Tuning an antibody against an archaeal nucleotidyl transferase domain

The starting design was an antibody Fv seated, by both its heavy chain (HC) and light chain (LC), on an archaeal polymerase nucleotidyl transferase domain-containing protein. All structures and binding outcomes here were computed, not measured.

Target: MDRKKALIKDLSIFKNKINKKYSVDKMIFFGSRAKGKPKKDSDIDMVIVSKYFQGKKFRYRPLGMYTYWNLDYPVDFLCYTPEEFDKLKNQVTIVKEAVKEGIEI

Starting design: VH: QVQLQESGPGLVKPSETLSLTCTVSGFSMSLLKIHWVRQAPGKGLEWLGVIMLGPQTYYNTPFTSRLTISVDTSKNQFSLKLSSVTAADTAVYYCARHRSGVIDHWGQGTLVTVSS VL: EIVLTQSPDFQSVTPKEKVTITCRASQSFKNMLHWYQQKPDQSPKLLIKHAKTLESGIPSRFSGSGSGTDFTLTINSLEAEDAATYYCQQSVSGLATFGQGTKLEIK

Predicted complex (target, then binder):
């Protein structure tokens, strides 16, 4: 089964595209598609960690990333600073679920 | 099979705190994102905020000083508290589930009237 | 700031007509825009997700199109029960913004 492997390859290409601007410390692919049980209309769930997000309102952090997204899937980016990520991964949060069950790209 | 049910007082006096509960069933609490949305009579939908699993809460800017959204996972309950209410806070209040990037299920709503 | 502007605010419509409602986003989040229908005294109901995907159970006369900043909801051959208020909604980072709504009434 190469479909998940092909998707992970495409996500690695995406990570490389955005890394010039965002200096990505960590990118985690999680949710139903990462677990291998997606519905047809499931989106891709991503945690993105970068110092670039310091001082930026949470809502607007992923704005520029959509211009690099060329995959034919809806995507939900959750963007954190390294400090936010370190705190949230140790609490009962979506970030902890992503670390526990996700795939680091 | 997802069910969301808002409950709380129908009438709240000005300057007091409006408190609502949303009881949820039919899905896992561990991946839960719940929005609160209100609608004043004859007006449009107004997003109040969202709680993502645990302590991750985000509020619409006008409400950041007055609004608290919380969860009690032992009771499968989400709570909304809005302090210092006025007649402008009279509205139907909805809780709604966020899944796969979209709000896909809404509660029936509960009317809260702010009046003397 | 993210702002969604719908057009028109209000429209009187005739059954069997094709009806088009637009939503313009002040910022682009590609296809993260959704459409809701709200009939009088009811909760909103999801119609279209991710710009163009019909929610299960929604009649095929409803369709969505667009990407980026300009989005359209189309009702092909309007039915009387489609009299409702329609909202677009943009999702980013799990947060929501609603358009002001478009009210459709039957002539």
């Amino acid at each position: 089964m190469d479909r998940k492997k092909a998707l992970i390859k495409d996500l690695s290409i995406f990570k490389n595209k955005i890394n010039k601007k965002y200096s990505v410390d960590k990118m985690i692919f999680f949710g139903s598609r990462a677990k291998g049980k997606p519905k047809k209309d499931s989106d891709i769930d991503m945690v993105i960690v970068s110092k670039y997000f310091q001082g930026k309102k949470f809502r607007y952090r992923p704005l520029g990333m959509y211009t690099y997204w060329n995959l034919d899937y809806p995507v939900d980016f959750l963007c954190y600073t390294p400090e936010e990520f370190d705190k949230l991964k140790n609490q009962v949060t979506i970030v902890k679920e992503a670390v526990k069950e996700g795939i680091e790209i | 099979q997802v069910q969301l049910q808002e409950s709380g007082p129908g009438l709240v006096k000005p300057s007091e705190t409006l408190s609502l509960t949303c009881t949820v069933s039919g899905f896992s609490m561990s991946l839960l994102k719940i929005h609160w949305v209100r609608q004043a009579p004859g007006k449009g939908l107004e997003w109040l905020g969202v709680i993502m699993l645990g302590p991750q809460t985000y509020y619409n800017t006008p409400f950041t000083s007055r609004l608290t959204i919380s969860v009690d996972t032992s009771k499968n309950q989400f709570s909304l508290k809005l302090s210092s209410v006025t007649a402008a806070d009279t509205a139907v209040y909805y809780c709604a589930r966020h899944r796969s990037g979209v709000i896909d299920h809404w509660g029936q709503g509960t009317l809260v009237t702010v009046s003397s | 700031e993210i702002v969604l502007t719908q057009s028109p605010d209000f429209q009187s419509v005739t059954p069997k007509e094709k009806v088009t409602i637009t939503c313009r986003a002040s910022q682009s989040f590609k296809n993260m825009l959704h459409w809701y229908q709200q009939k009088p005294d009811q909760s909103p109901k999801l119609l279209i997700k991710h710009a163009k995907t019909l929610e299960s159970g929604i009649p095929s006369r409803f369709s969505g199109s667009g990407s980026g900043t300009d989005f359209t909801l189309t009702i092909n051959s309007l039915e009387a029960e489609d009299a409702a208020t329609y909202y677009c909604q943009q999702s980013v980072s799990g947060l929501a913004t609603f358009g002001q709504g478009t009210k459709l009434e039957i002539k």

Numbering is sequential along each chain, without an antibody scheme. Binder residues are marked HC or LC, and unmarked residues are the target's.

HC CDR2 rested against V92, T93 and I94, while LC CDR1 and CDR3 covered the stretch from F58 to Y66. Salt bridges joined HC K33 to D76 and LC K49 to D41. Each step mutated the running best, initially this design.

1. LC S93D and L95Y changed two CDR3 residues that lay against F58 and R59, the serine also hydrogen-bonding to the F58 backbone. Predicted binding under these mutations was severely impaired. No reliable pose emerged, so the cause was unclear, and both were dropped.

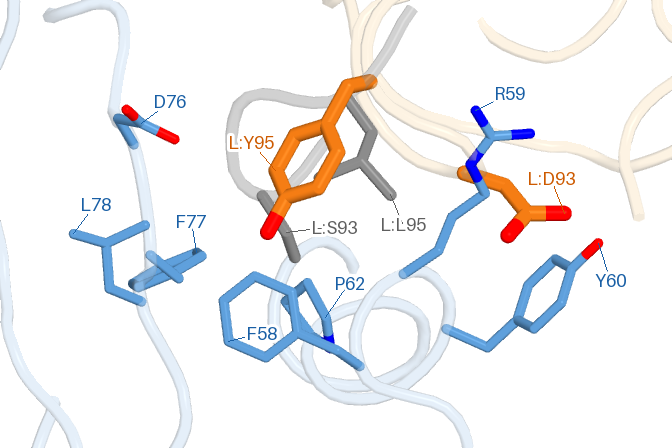
LC S93D and L95Y overlaid on the earlier pose near F58 and R59, with old side chains gray, new ones orange and target residues blue. Each close-up shows one of several predicted models, with close polar atoms joined by dashes; the text follows the consensus of the predictions, so the two can differ.

2. LC M32F replaced a CDR1 methionine touching Y66, and LC T53Y a CDR2 threonine with no stable contact. The result was likely a poorer binder than the running best. The phenylalanine reached Y66, P74 and V75, and the tyrosine hydrogen-bonded to D72, gains that did not explain the decline.

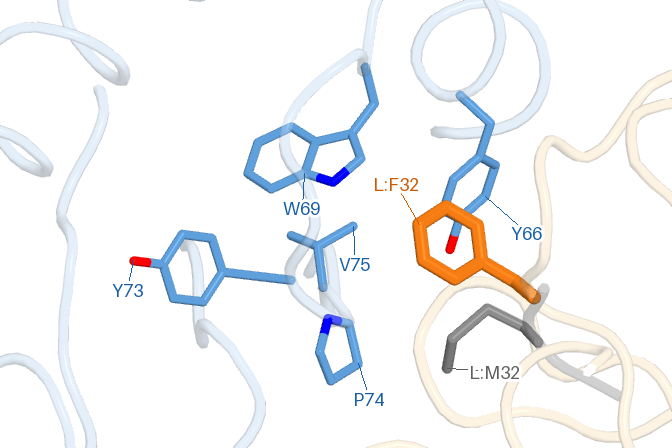
LC M32F beside Y66, P74 and V75.

3. HC G54W, P55M and S100N altered a CDR2 glycine grazing V92, its neighbor resting on T93, and a CDR3 serine grazing D43. With these present, the binder's hold was expected to loosen. The pose was uncertain, though losing both glycine and proline may have reshaped CDR2.

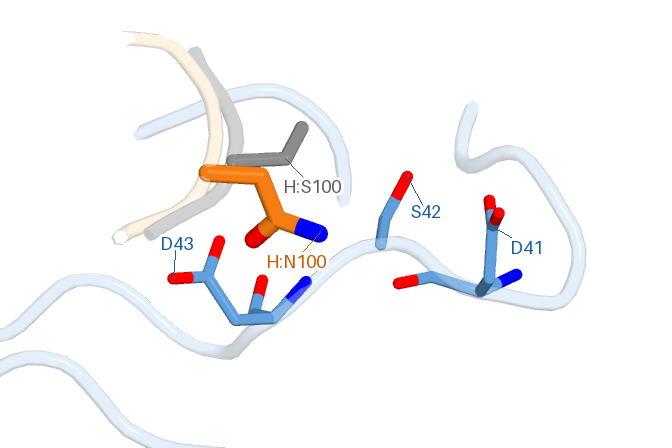
HC S100N overlaid on the earlier pose near D41, S42 and D43.

4. HC L53Q and LC L95E replaced two leucines, the first against V92 and T93, the second against F58 and R59. The short version: likely much worse binding. The complex could not be placed reliably, but polar side chains plausibly made poor substitutes for hydrophobic packing.

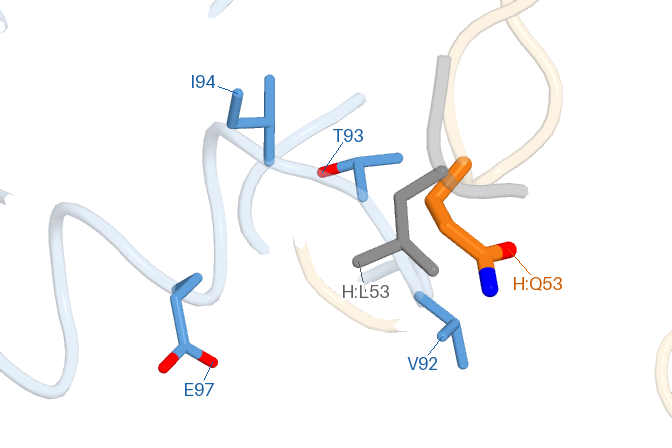
HC L53Q beside V92, T93, I94 and E97.

5. HC L31R changed a CDR1 residue without a steady partner, while LC S93Y and L95Q revisited the pair on F58 and R59. Carrying these, the binder was predicted to fall far below the running best. With no dependable pose, the loss could not be traced to particular contacts.

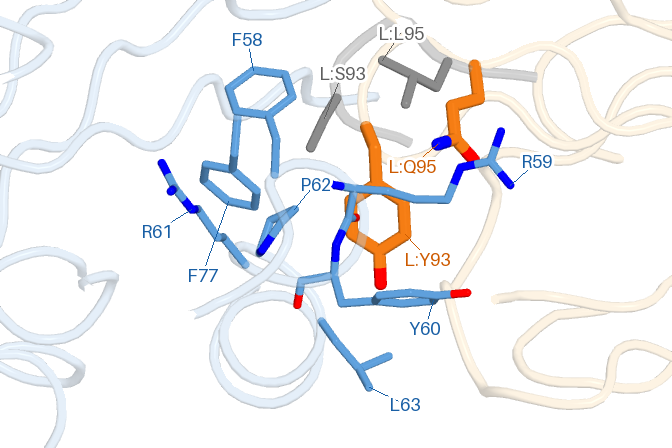
LC S93Y and L95Q overlaid on the earlier pose near F58, R59 and P62.

6. LC F29M, K49R and V92Q altered a ring on L63 and Y66, the framework lysine paired with D41, and a valine on P62. Modelled engagement of the target waned sharply. No clear pose formed, perhaps because the light chain offered less hydrophobic surface to this helical patch.

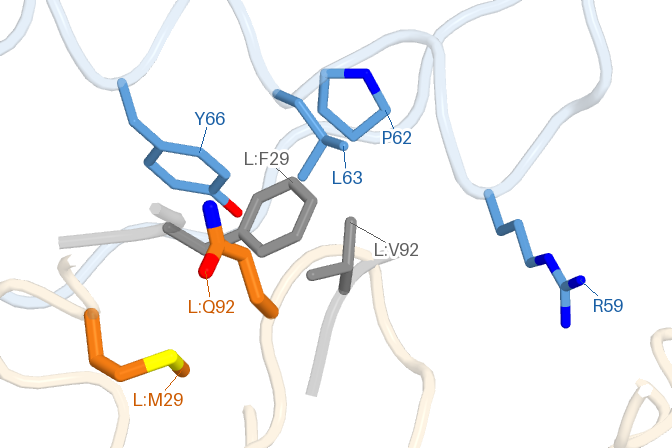
LC V92Q and F29M beside P62, L63 and Y66.

7. HC M52W, HC L53Y and LC L95F introduced aromatic rings. The methionine had only brushed F58 and I94, while the HC leucine met V92 and T93 and the LC leucine F58 and R59. Predicted binding under this trio improved, and it became the running best. HC W52 lay against D45, D76, L78 and I94, HC Y53 reached E97, and LC F95 kept the leucine's partners. HC K33 gained a salt bridge to D43, though HC Q56 lost a hydrogen bond to Y80. The broad tryptophan may have filled spare room, but its share was not isolated.

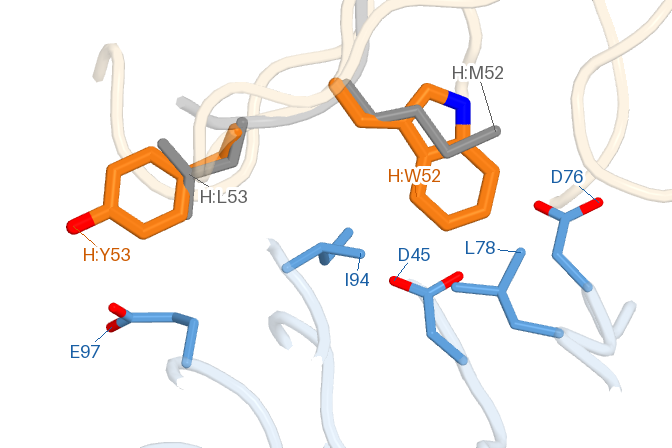
HC L53Y and M52W near D45, D76, L78, I94 and E97, with the earlier binder overlaid on the variant's pose.

8. HC W52A removed that tryptophan, and HC S100D replaced a serine now touching P74 and hydrogen-bonding with D41 and D43. This was likely a far poorer binder than the running best. No trustworthy pose remained, but an emptied packing site and an acid facing two aspartates were both reasonable suspects.

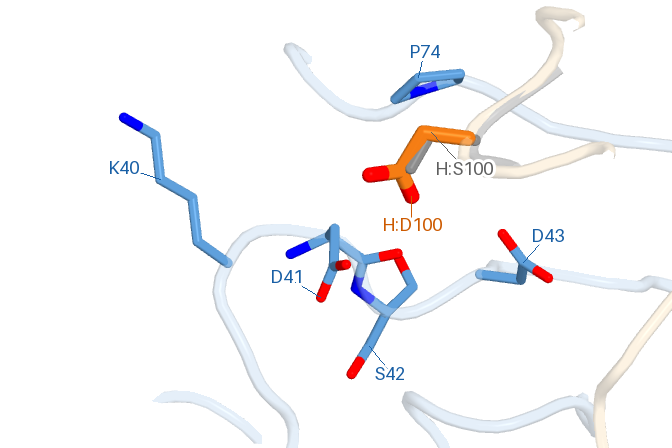
HC S100D overlaid on the earlier pose near D41, D43 and P74.

9. HC Y58D replaced a CDR2 ring resting on the target's F58, alongside HC G54A and LC S28T at residues skimming V92 and L63, respectively. With all three present, the hold was expected to weaken. HC D58 paired with R59, but the pose shifted and HC K33 lost its salt bridges to D43 and D45. The new contacts apparently did not repay those losses.

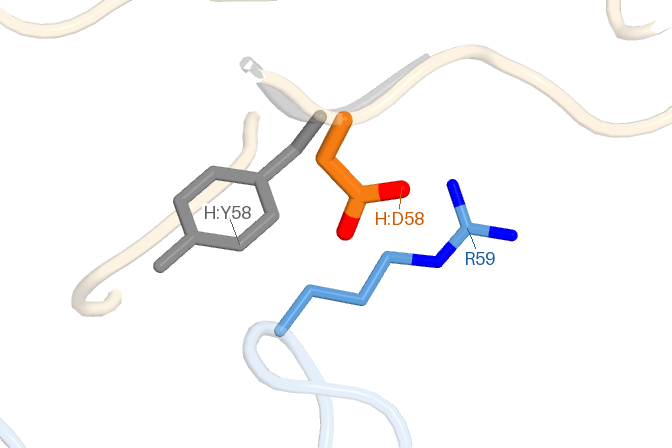
HC Y58D near R59, with the earlier binder overlaid on the variant's pose.

10. HC S100N and G101K changed the serine by D41 and D43 and a glycine grazing P74 and D76. LC F29W and V92E changed a ring now only brushing L63 and Y66 and a valine against P62, L63 and Y66. In brief: likely no real change, so the running best stayed. HC K101 formed salt bridges with D43, D45 and D76, LC E92 paired with R59, and LC W29 covered P62, L63 and Y66. However, HC H98 lost its hydrogen bond to D76 and HC R99 lost contacts with D41, so gains and losses may have cancelled.

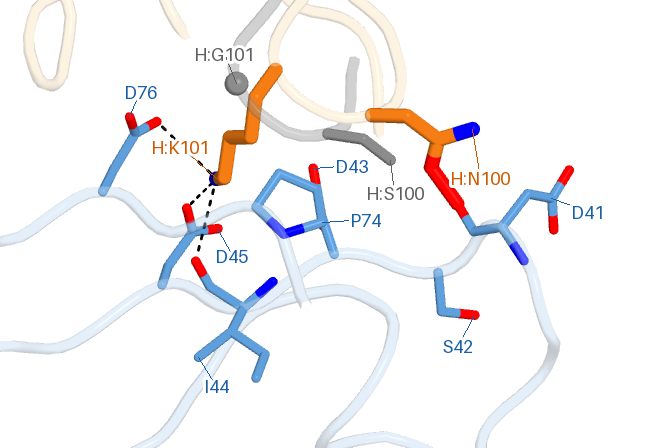
HC G101K and S100N beside D41, D43, D45 and D76.

11. HC R99H and S100R replaced an arginine salt-bridged to D41 and the adjoining serine. LC S28A changed a residue skimming L63, and LC S93R one now hydrogen-bonded to the R59 and F77 backbones. Carrying these, the binder was heavily impaired in predicted binding and had no reliable pose. Arginine may have been too large for the backbone contacts made by either hydrogen-bonding serine.

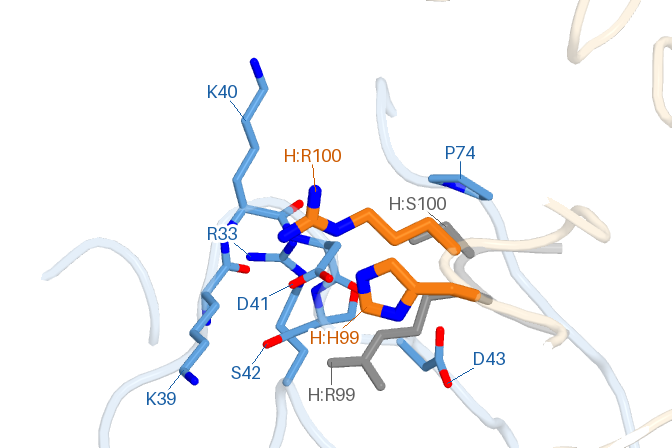
HC S100R and R99H overlaid on the earlier pose near K39, D41 and D43.

12. HC W52M reverted the tryptophan on D45, D76, L78 and I94, and HC H98R replaced a CDR3 histidine hydrogen-bonded to D76. Computed engagement waned. The arginine made a salt bridge to D76, but the methionine kept only L78, and HC R99 lost contacts with D41 and sat near the like-charged K39. Thinner packing and repulsion could both have contributed.

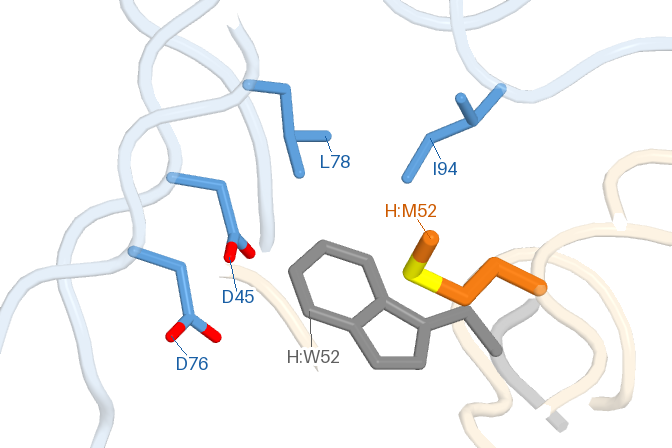
HC W52M beside D45, D76, L78 and I94.

13. HC L31S, HC Y58F and LC Q27M changed residues touching S32, F58 and L63, respectively, and HC S100L replaced the serine by D41, D43 and P74. Binding under this set was predicted to improve, and all four were carried forward. HC F58 met the target's F58 and L78, LC M27 lay on Y60, and HC S31 barely reached S32. HC L100 rested against D41 and P74 and kept the backbone hydrogen bond to D43. Added nonpolar packing probably helped, though no single mutation could be credited.

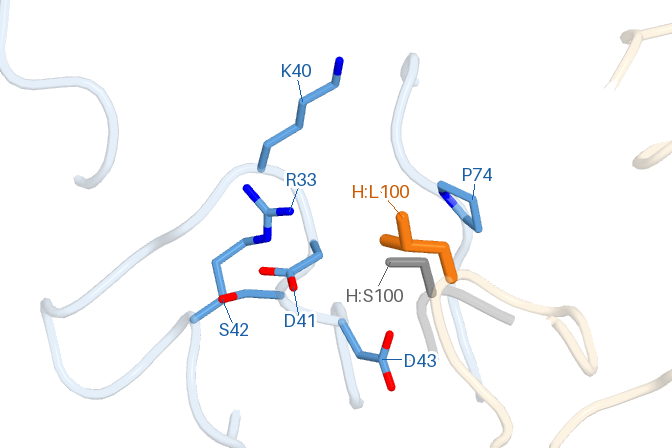
HC S100L beside D41, D43 and P74.

14. HC P55I replaced a proline by now only grazing T93 and I94, and LC M32L the methionine on Y66. The variant was likely a better binder than the running best, and took its place. HC I55 settled against T93 and E97, LC L32 stayed on Y66, and HC Y53 gained packing with D45, while HC W52 left I94. The branched side chains may have fitted their sites more closely.

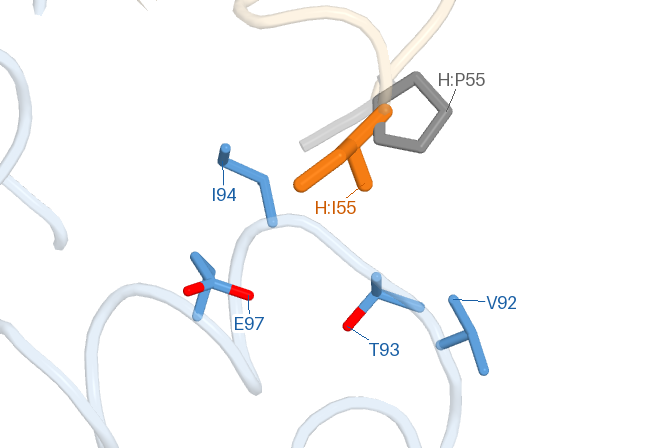
HC P55I beside T93, I94 and E97.

15. HC Y53W replaced a tyrosine that touched F30, G31, D45 and I94 and hydrogen-bonded to D45, while LC L32F enlarged the leucine on Y66. With both present, the hold was expected to loosen. The tryptophan reached K35 and E97 but gave up D45, and the phenylalanine still met only Y66. The lost hydrogen bond may have mattered, as may the bulkier ring at LC 32, also present in step 2.

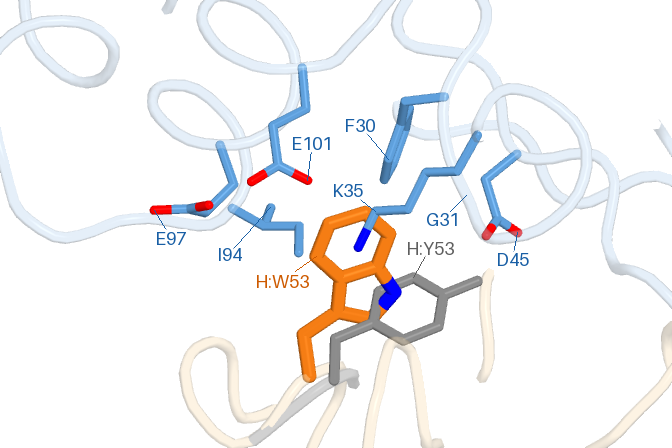
HC Y53W beside F30, G31, K35, D45, I94 and E97.

The overall best came from step 14, with a confidently modelled interface and far better predicted binding than the start. It carried HC L31S, M52W, L53Y, P55I, Y58F and S100L, plus LC Q27M, M32L and L95F.

Final design: VH: QVQLQESGPGLVKPSETLSLTCTVSGFSMSSLKIHWVRQAPGKGLEWLGVIWYGIQTFYNTPFTSRLTISVDTSKNQFSLKLSSVTAADTAVYYCARHRLGVIDHWGQGTLVTVSS VL: EIVLTQSPDFQSVTPKEKVTITCRASMSFKNLLHWYQQKPDQSPKLLIKHAKTLESGIPSRFSGSGSGTDFTLTINSLEAEDAATYYCQQSVSGFATFGQGTKLEIK

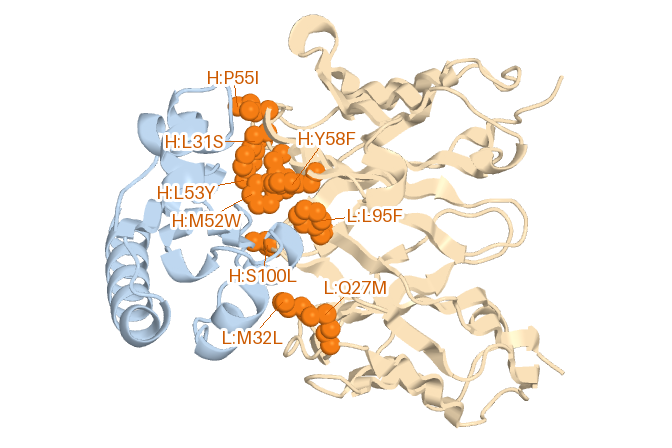
The final complex, with the target pale blue, the binder pale orange and side chains that differ from the start as orange spheres.

Because mutations always came in groups, preferences at single positions are inferences. On the heavy chain, the predictions favor meeting the target's acidic patch with HC K33 on D43, D45 and D76, HC H98 on D76 and HC R99 on D41. Around these they favor close packing: tryptophan at HC 52, a tyrosine at HC 53 that can bond to D45, and nonpolar side chains at HC 55, 58 and 100.

On the light chain, they favor hydrophobic cover from F58 to Y66, supplied by LC M27, L32, V92 and F95, with a small serine at LC 93 bonding to the target's backbone. They disfavor designs that replaced that serine, put polar groups at LC 95 or phenylalanine at LC 32, shrank HC W52, or placed an acid at HC 58 or 100. Extra salt bridges brought no predicted gain in the variants where existing contacts with the acidic patch were lost.